# Side-chain changes in a minibinder for a mitochondrial translocase subunit

The binder covers a largely helical surface of a eumetazoan mitochondrial import inner membrane translocase subunit, where hydrophobic side chains lie among charged ones. All structures and binding effects described here are computed, and none is measured.

Target sequence: MDSPPSTGRLTGAQREELIEQVKQQVAIATAQELLTKISEKCFKKCIAKPSSSLDSSEQKCIAMCMDRYMDSWNLVSKAYSSRIQKESMR

Starting binder, 87 residues in three helices: EEEEEEEEEEEIEELIKELKKDIADARKEAMSLARKQGDDMDEEDVEDITEDINELFEMLVEIFKEVLDGEEDVEELLELLMEMFEA

This is the structural model for those sequences.
């Protein structure tokens, strides 16, 4: 239902709306993939023996691990954005 | 018309190739910065993140090339890519 149309009859306003929809869909899919990977990595690092619940120490470990992973993602993403911006200015 | 379209696609492919080189350099810089801020981040984890971002970049290029649909303005493609990575 939310598939972007790929036709040759796009106006400027329709094209811009399509691009915004694609940007949002990709951003959501990327965020979901990222969270899945972060959760898997941090769970393995912080949880030695799985149980029905997480204690306070485990919850704190996971939160800190996720924060570090997110910080790294943002740094790498910003470095890519900076390089792309430099290329568009040439 | 067919020859002109092929030239535009070739120009875009060359730009993408140069961006991949610049992004590989940015990857190394980002790994260095991540270590300064994170301190405990595994180098393997940073490489995984960078590889995921590179795959995202290639996917975005393909998607936006289809959305641009014969109005392949290199400048517009770069602007769209930049906006995606800023988000």
């Amino acid at each position: 239902m939310d598939s972007p149309p790929s036709t040759g009859r796009l106006t400027g306003a329709q094209r811009e709306e399509l691009i915004e929809q694609v940007k949002q869909q990709v951003a959501i899919a990327t965020a979901q993939e990222l969270l899945t990977k972060i959760s898997e990595k941090c769970f393995k690092k912080c949880i030695a023996k799985p149980s029905s619940s997480l204690d306070s120490s485990e919850q704190k470990c996971i939160a800190m691990c996720m924060d570090r992973y997110m910080d790294s993602w943002n740094l790498v993403s910003k470095a890519y954005s900076s390089r792309i911006q430099k290329e568009s200015m040439r | 018309e067919e020859e002109e379209e092929e030239e535009e696609e070739e120009e875009i492919e060359e730009l993408i190739k140069e961006l991949k080189k610049d992004i590989a350099d940015a990857r190394k810089e980002a790994m260095s910065l991540a270590r300064k801020q994170g301190d405990d981040m595994d180098e393997e984890d940073v490489e995984d993140i960078t590889e995921d971002i590179n795959e995202l970049f290639e996917m975005l290029v393909e998607i936006f090339k289809e959305v641009l649909d014969g109005e392949e303005d290199v400048e517009e493609l770069l602007e769209l890519l930049m906006e995606m990575f800023e988000a």

Each round alters the baseline, the best design so far.

## Binder helices 1 and 3 near the target's C-terminus

In round 1, the predicted strength of binding shrinks for the L81→R variant. Binder L81, in helix 3, only grazes target I84, and the variant cannot be placed reliably. So light a contact does not explain the loss, though a charge may suit these hydrophobic surroundings poorly.

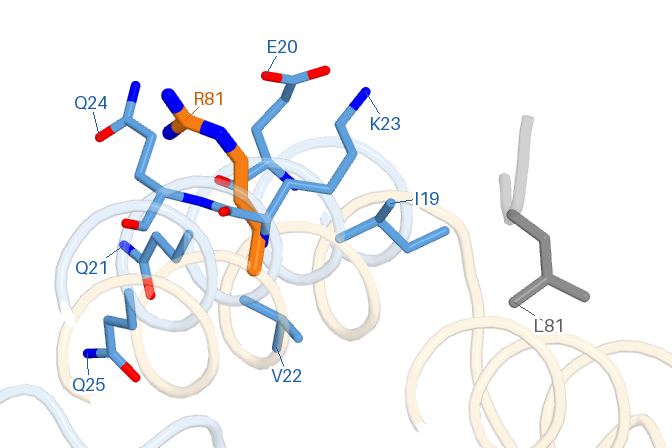
L81→R laid onto the earlier pose near target I19 to Q25, with the old side chain gray, the new one orange and the target blue. Here and below, any dashes link polar atoms that lie close in one sampled model; the text counts only contacts that most of the models share.

Round 2 tries E86→N, and modelled binding holds steady. In helix 3, a faint contact with target S81 becomes a hydrogen bond, which seems to add little. The change is not kept.

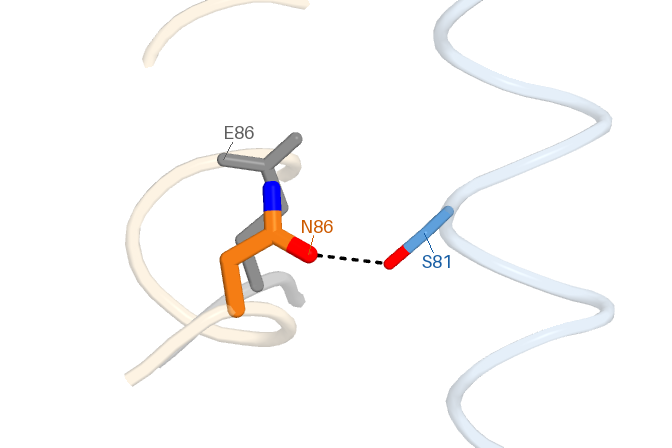
E86→N beside target S81.

In round 3, L19→Y, M82→L and E86→S are together neutral for predicted affinity. In helix 1, the tyrosine lies against target Y80, R83, I84 and E87, where leucine only brushed R83 and I84. Binder L82 adds target S81 to its neighbours I84 and Q85, while binder S86 remains marginal. Broader contact brings no net gain, and the starting design stays the baseline.

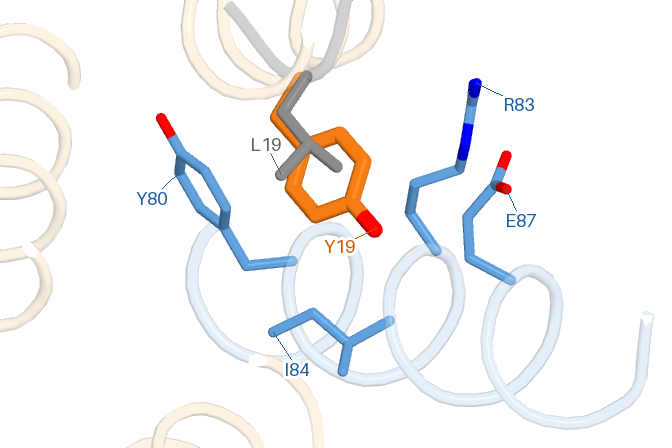
L19→Y with target Y80, R83, I84 and E87, the old binder laid onto the new pose.

## Binder helix 2 and neighbouring positions

In round 4, the I53→H variant is predicted to be a far stronger binder than the baseline. Histidine keeps the isoleucine's contacts with target W73, V76, S77 and Y80 and adds a hydrogen bond to S77. Binder D52 also reaches target W73, and binder D42 pairs with target K45. A polar ring plausibly suits this mix of aromatics and a hydroxyl, although the hydrogen bond need not be the cause. H53 is carried forward.

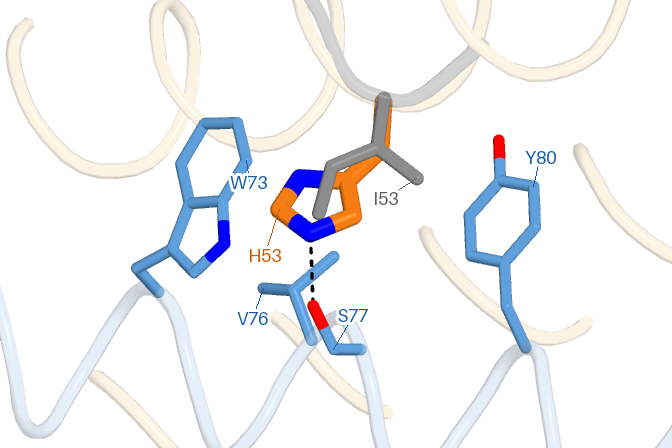
I53→H among target W73, V76, S77 and Y80.

In round 5, the combined effect of L15→K, L19→N and D45→H on predicted binding is negative. Binder K15 forms a salt bridge with target E87, but binder N19 largely lets go of target I84. In helix 2, histidine touches target K41 and Y69 but lacks the aspartate's salt bridges to K41 and K45. Either loss could contribute, and the set is discarded.

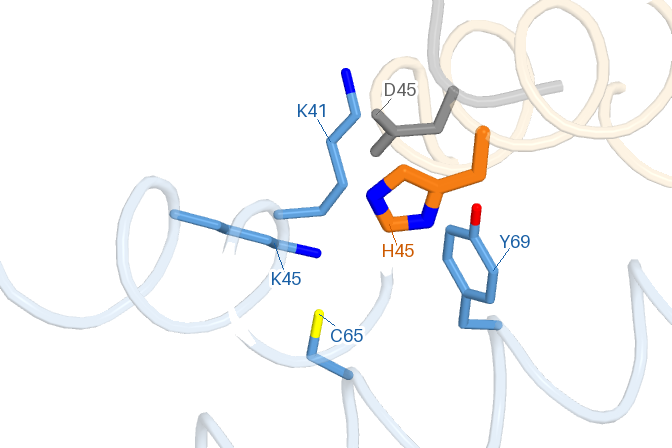
D45→H with target K41, K45, C65 and Y69.

In round 6, the computed strength of binding falls for the N54→I variant. A backbone hydrogen bond with target Y80 survives, but isoleucine cannot make the one formed by the asparagine side chain. Binder I49 also loses target V76. The polar contact appears useful, and N54 stays.

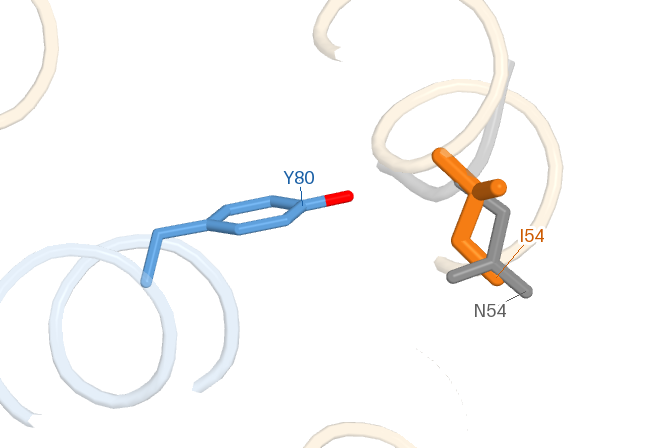
N54→I beside target Y80.

Round 7 tries E18→I with I49→T, and modelled binding drops sharply. Binder E18 has no steady partner, whereas binder I49 nestles among target Y69, S72, W73 and V76. The variant has no dependable placement and is rejected. A smaller, polar threonine probably fills that site poorly, but the two changes are not separated.

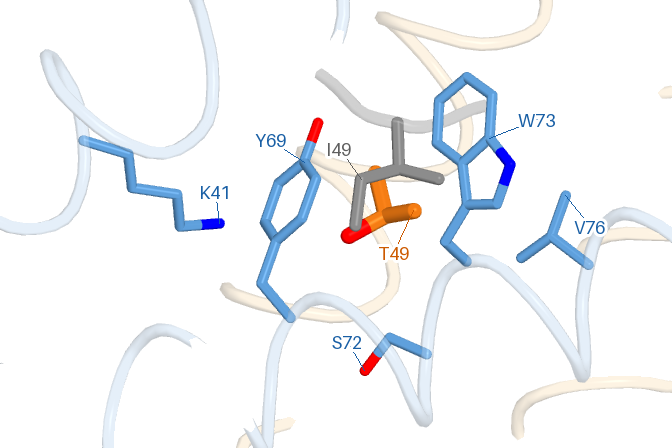
I49→T with target K41, Y69, S72, W73 and V76.

## The binder's first loop and surrounding helices

In round 8, M41→Y, F64→Y and A87→Q together greatly enhance predicted affinity. In the loop, M41 touches target S72, while the tyrosine rests against target D71 and L75 and makes a backbone hydrogen bond with R68. Binder position 64 shifts from target V22 and K23 to I19, and the previously free terminal residue now skims target S77. Salt bridges to target K41 and K45 are lost, so better shape fit may outweigh them. No single change can be credited, and all three enter the baseline.

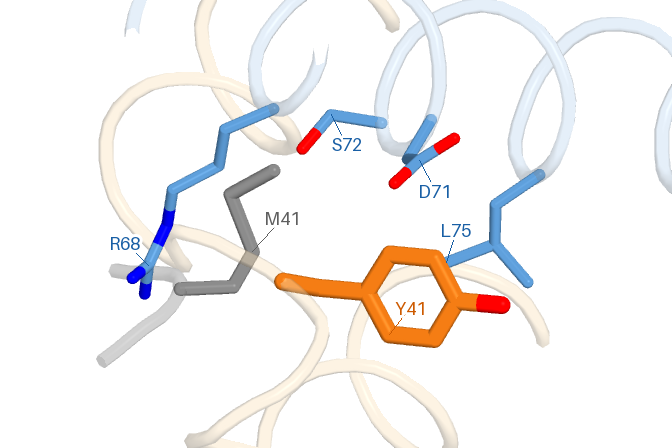
M41→Y with target R68, D71, S72 and L75, the old binder laid onto the new pose.

In round 9, the variant with L33→V and E83→F is probably the stronger binder. Valine, in helix 1, retains the contact with target L75. In helix 3, phenylalanine trades a salt bridge to target K23 for nonpolar contact with K23, V26 and A27, and binder L56 gains target A29 and T30. Covering this hydrophobic patch is a plausible reason, though it is not isolated. Both changes are kept.

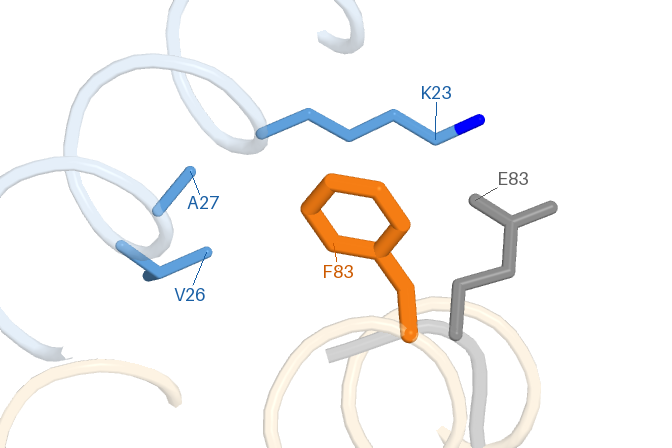
E83→F against target K23, V26 and A27.

In round 10, the predicted effect of T50→A with H53→L is neutral. Alanine gives up the threonine's side-chain contacts with target V76 and Y80 but keeps the backbone hydrogen bond. Leucine fits among target W73, V76, S77 and Y80 without bonding to S77. That bond thus seems dispensable here, and side-chain shape may account for the earlier gain over isoleucine. The baseline stands.

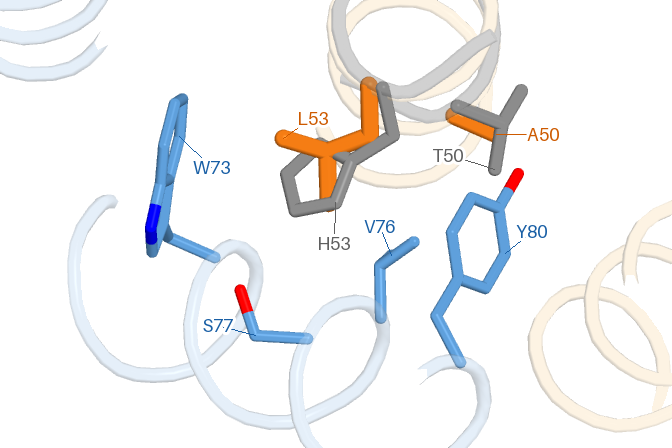
H53→L and T50→A with target W73, V76, S77 and Y80.

In round 11, predicted binding weakens for the A30→M variant. Methionine, in helix 1, adds target A79 to the existing V76 contact, but binder A26 loses target A79 and Y80. The longer side chain may prop the helices apart, and alanine is retained.

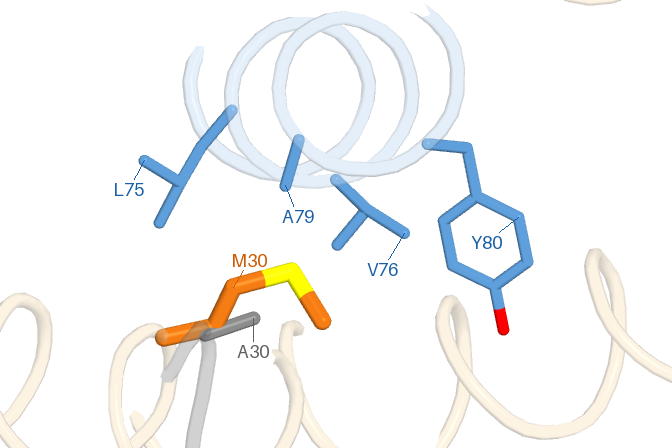
A30→M near target L75, V76, A79 and Y80.

## Binder helix 3 and the loops

Round 12 tries L80→E, and binding drops steeply in the model. Leucine sits against target I19, V22 and K23. Glutamate keeps I19 and forms a salt bridge with K23, but loses V22, while binder L56 and M59 part from target A29. The ion pair apparently cannot repay the cost of a charge in a hydrophobic site, so L80 stays.

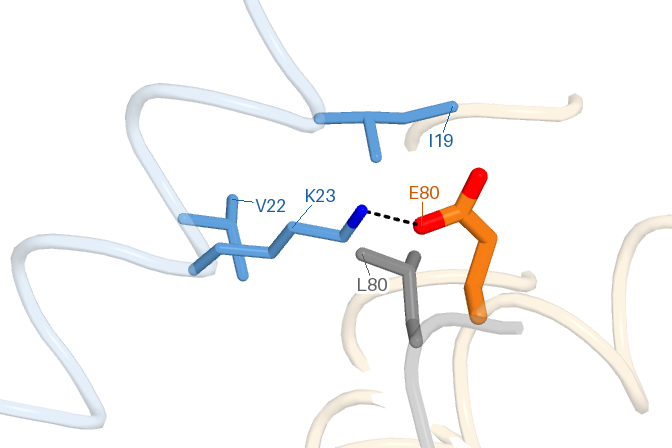
L80→E with target I19, V22 and K23.

In round 13, the E71→D substitution is neutral with respect to predicted affinity. The shorter loop residue loses target L10 but preserves the salt bridge and backbone hydrogen bond with target R15. Length seems to matter little here, and the baseline is unchanged.

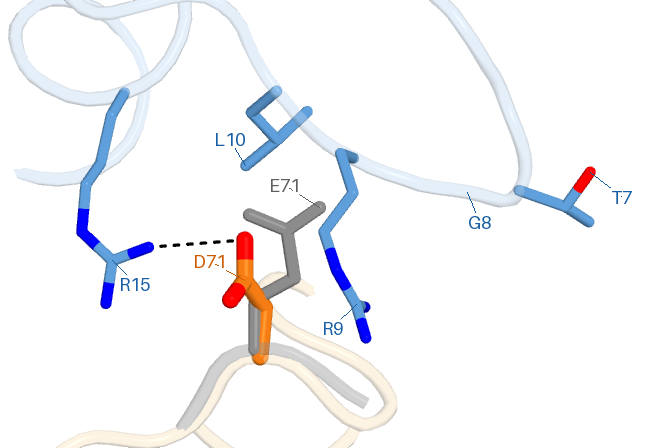
E71→D near target T7, G8, R9, L10 and R15.

In round 14, the variant with E1→R, D42→E and F83→D is expected to be a far weaker binder. Binder E1 has no stable contact, D42 pairs with target K41, and F83 covers target K23, V26 and A27. The new complex is too uncertain to interpret and is set aside. Losing the ring is a likely factor, though not a proven one, since earlier baselines tolerate glutamate there.

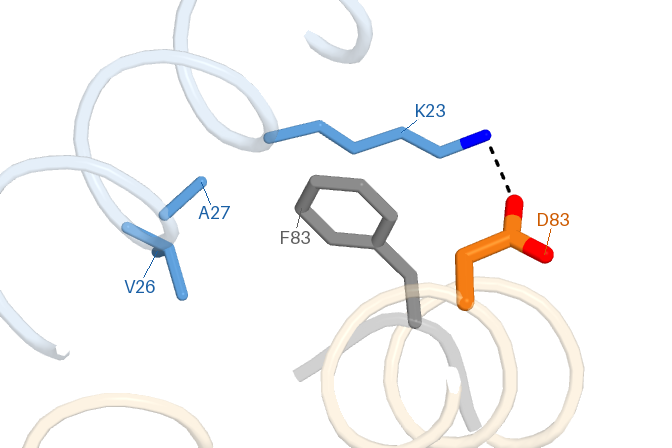
F83→D with target K23, V26 and A27.

In round 15, the effect of A34→K, L78→Y and F85→Y on computed binding is strongly negative. Binder K34 only skirts target D71, S72 and L75. Binder Y78 adds target I84 to E87 and S88, and binder Y85 adds target S77 to Y80, S81 and I84. Helix 1 meanwhile loses contacts with target V76 and E87. The added bulk may displace it, but the contacts single out no cause. None of the changes is kept.

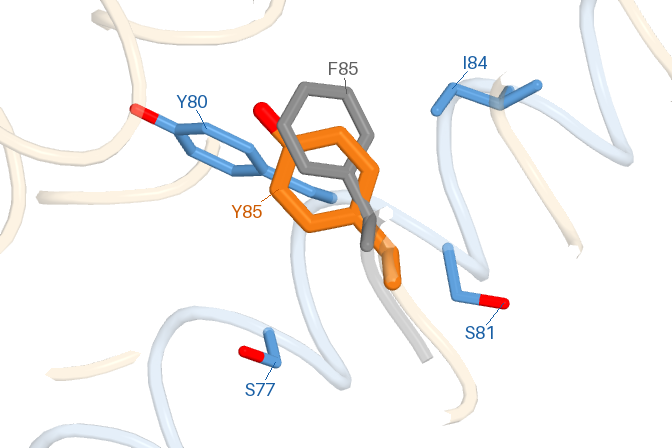
F85→Y with target S77, Y80, S81 and I84.

In round 16, predicted binding shrinks greatly for the variant with E18→I, D69→N and M84→R. In the baseline, binder E18 lies near the like-charged target E87, D69 grazes target T7, and M84 rests on target V26. No trustworthy arrangement emerges, and the set is dropped. Arginine may be unsuited to V26, but E18→I, shared with round 7, could also be responsible.

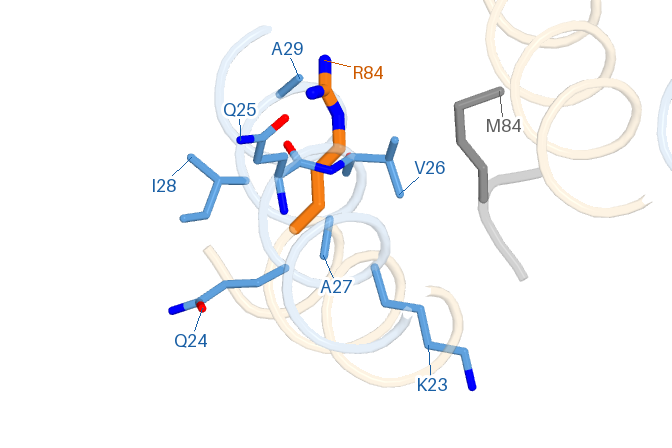
M84→R laid onto the earlier pose near target K23 to A29.

## The whole interface

The best design is that of round 9, carrying L33→V, M41→Y, I53→H, F64→Y, E83→F and A87→Q. Its interface is modelled with confidence, and it is predicted to bind far better than the start.

Final binder: EEEEEEEEEEEIEELIKELKKDIADARKEAMSVARKQGDDYDEEDVEDITEDHNELFEMLVEIYKEVLDGEEDVEELLELLMFMFEQ

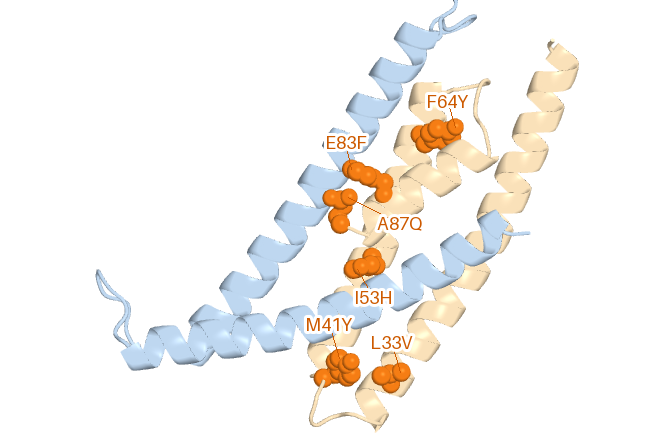
The final complex, with the target pale blue, the binder pale orange and side chains that differ from the start as orange spheres.

The predictions favor covering two hydrophobic areas of the target. The area around I19, V22 and V26 takes nonpolar side chains, notably binder L80, along with F83 and M84. The stretch from target Y69 to I84 takes binder I49 and F85, histidine rather than isoleucine at 53, a hydrogen-bonding asparagine at 54 and a small residue at 30. Leucine also serves at 53 when paired with A50. Binder Y41 and Y64 are favored as part of a group. At the edges, acidic binder residues meet target R15, K37 and K41, with either acid serving at 71.

The predictions disfavor charge at binder positions 80 and 81 and, less certainly, aspartate at 83, arginine at 84 and threonine at 49. Extra bulk or a new salt bridge is best avoided where it disturbs the close hydrophobic fit.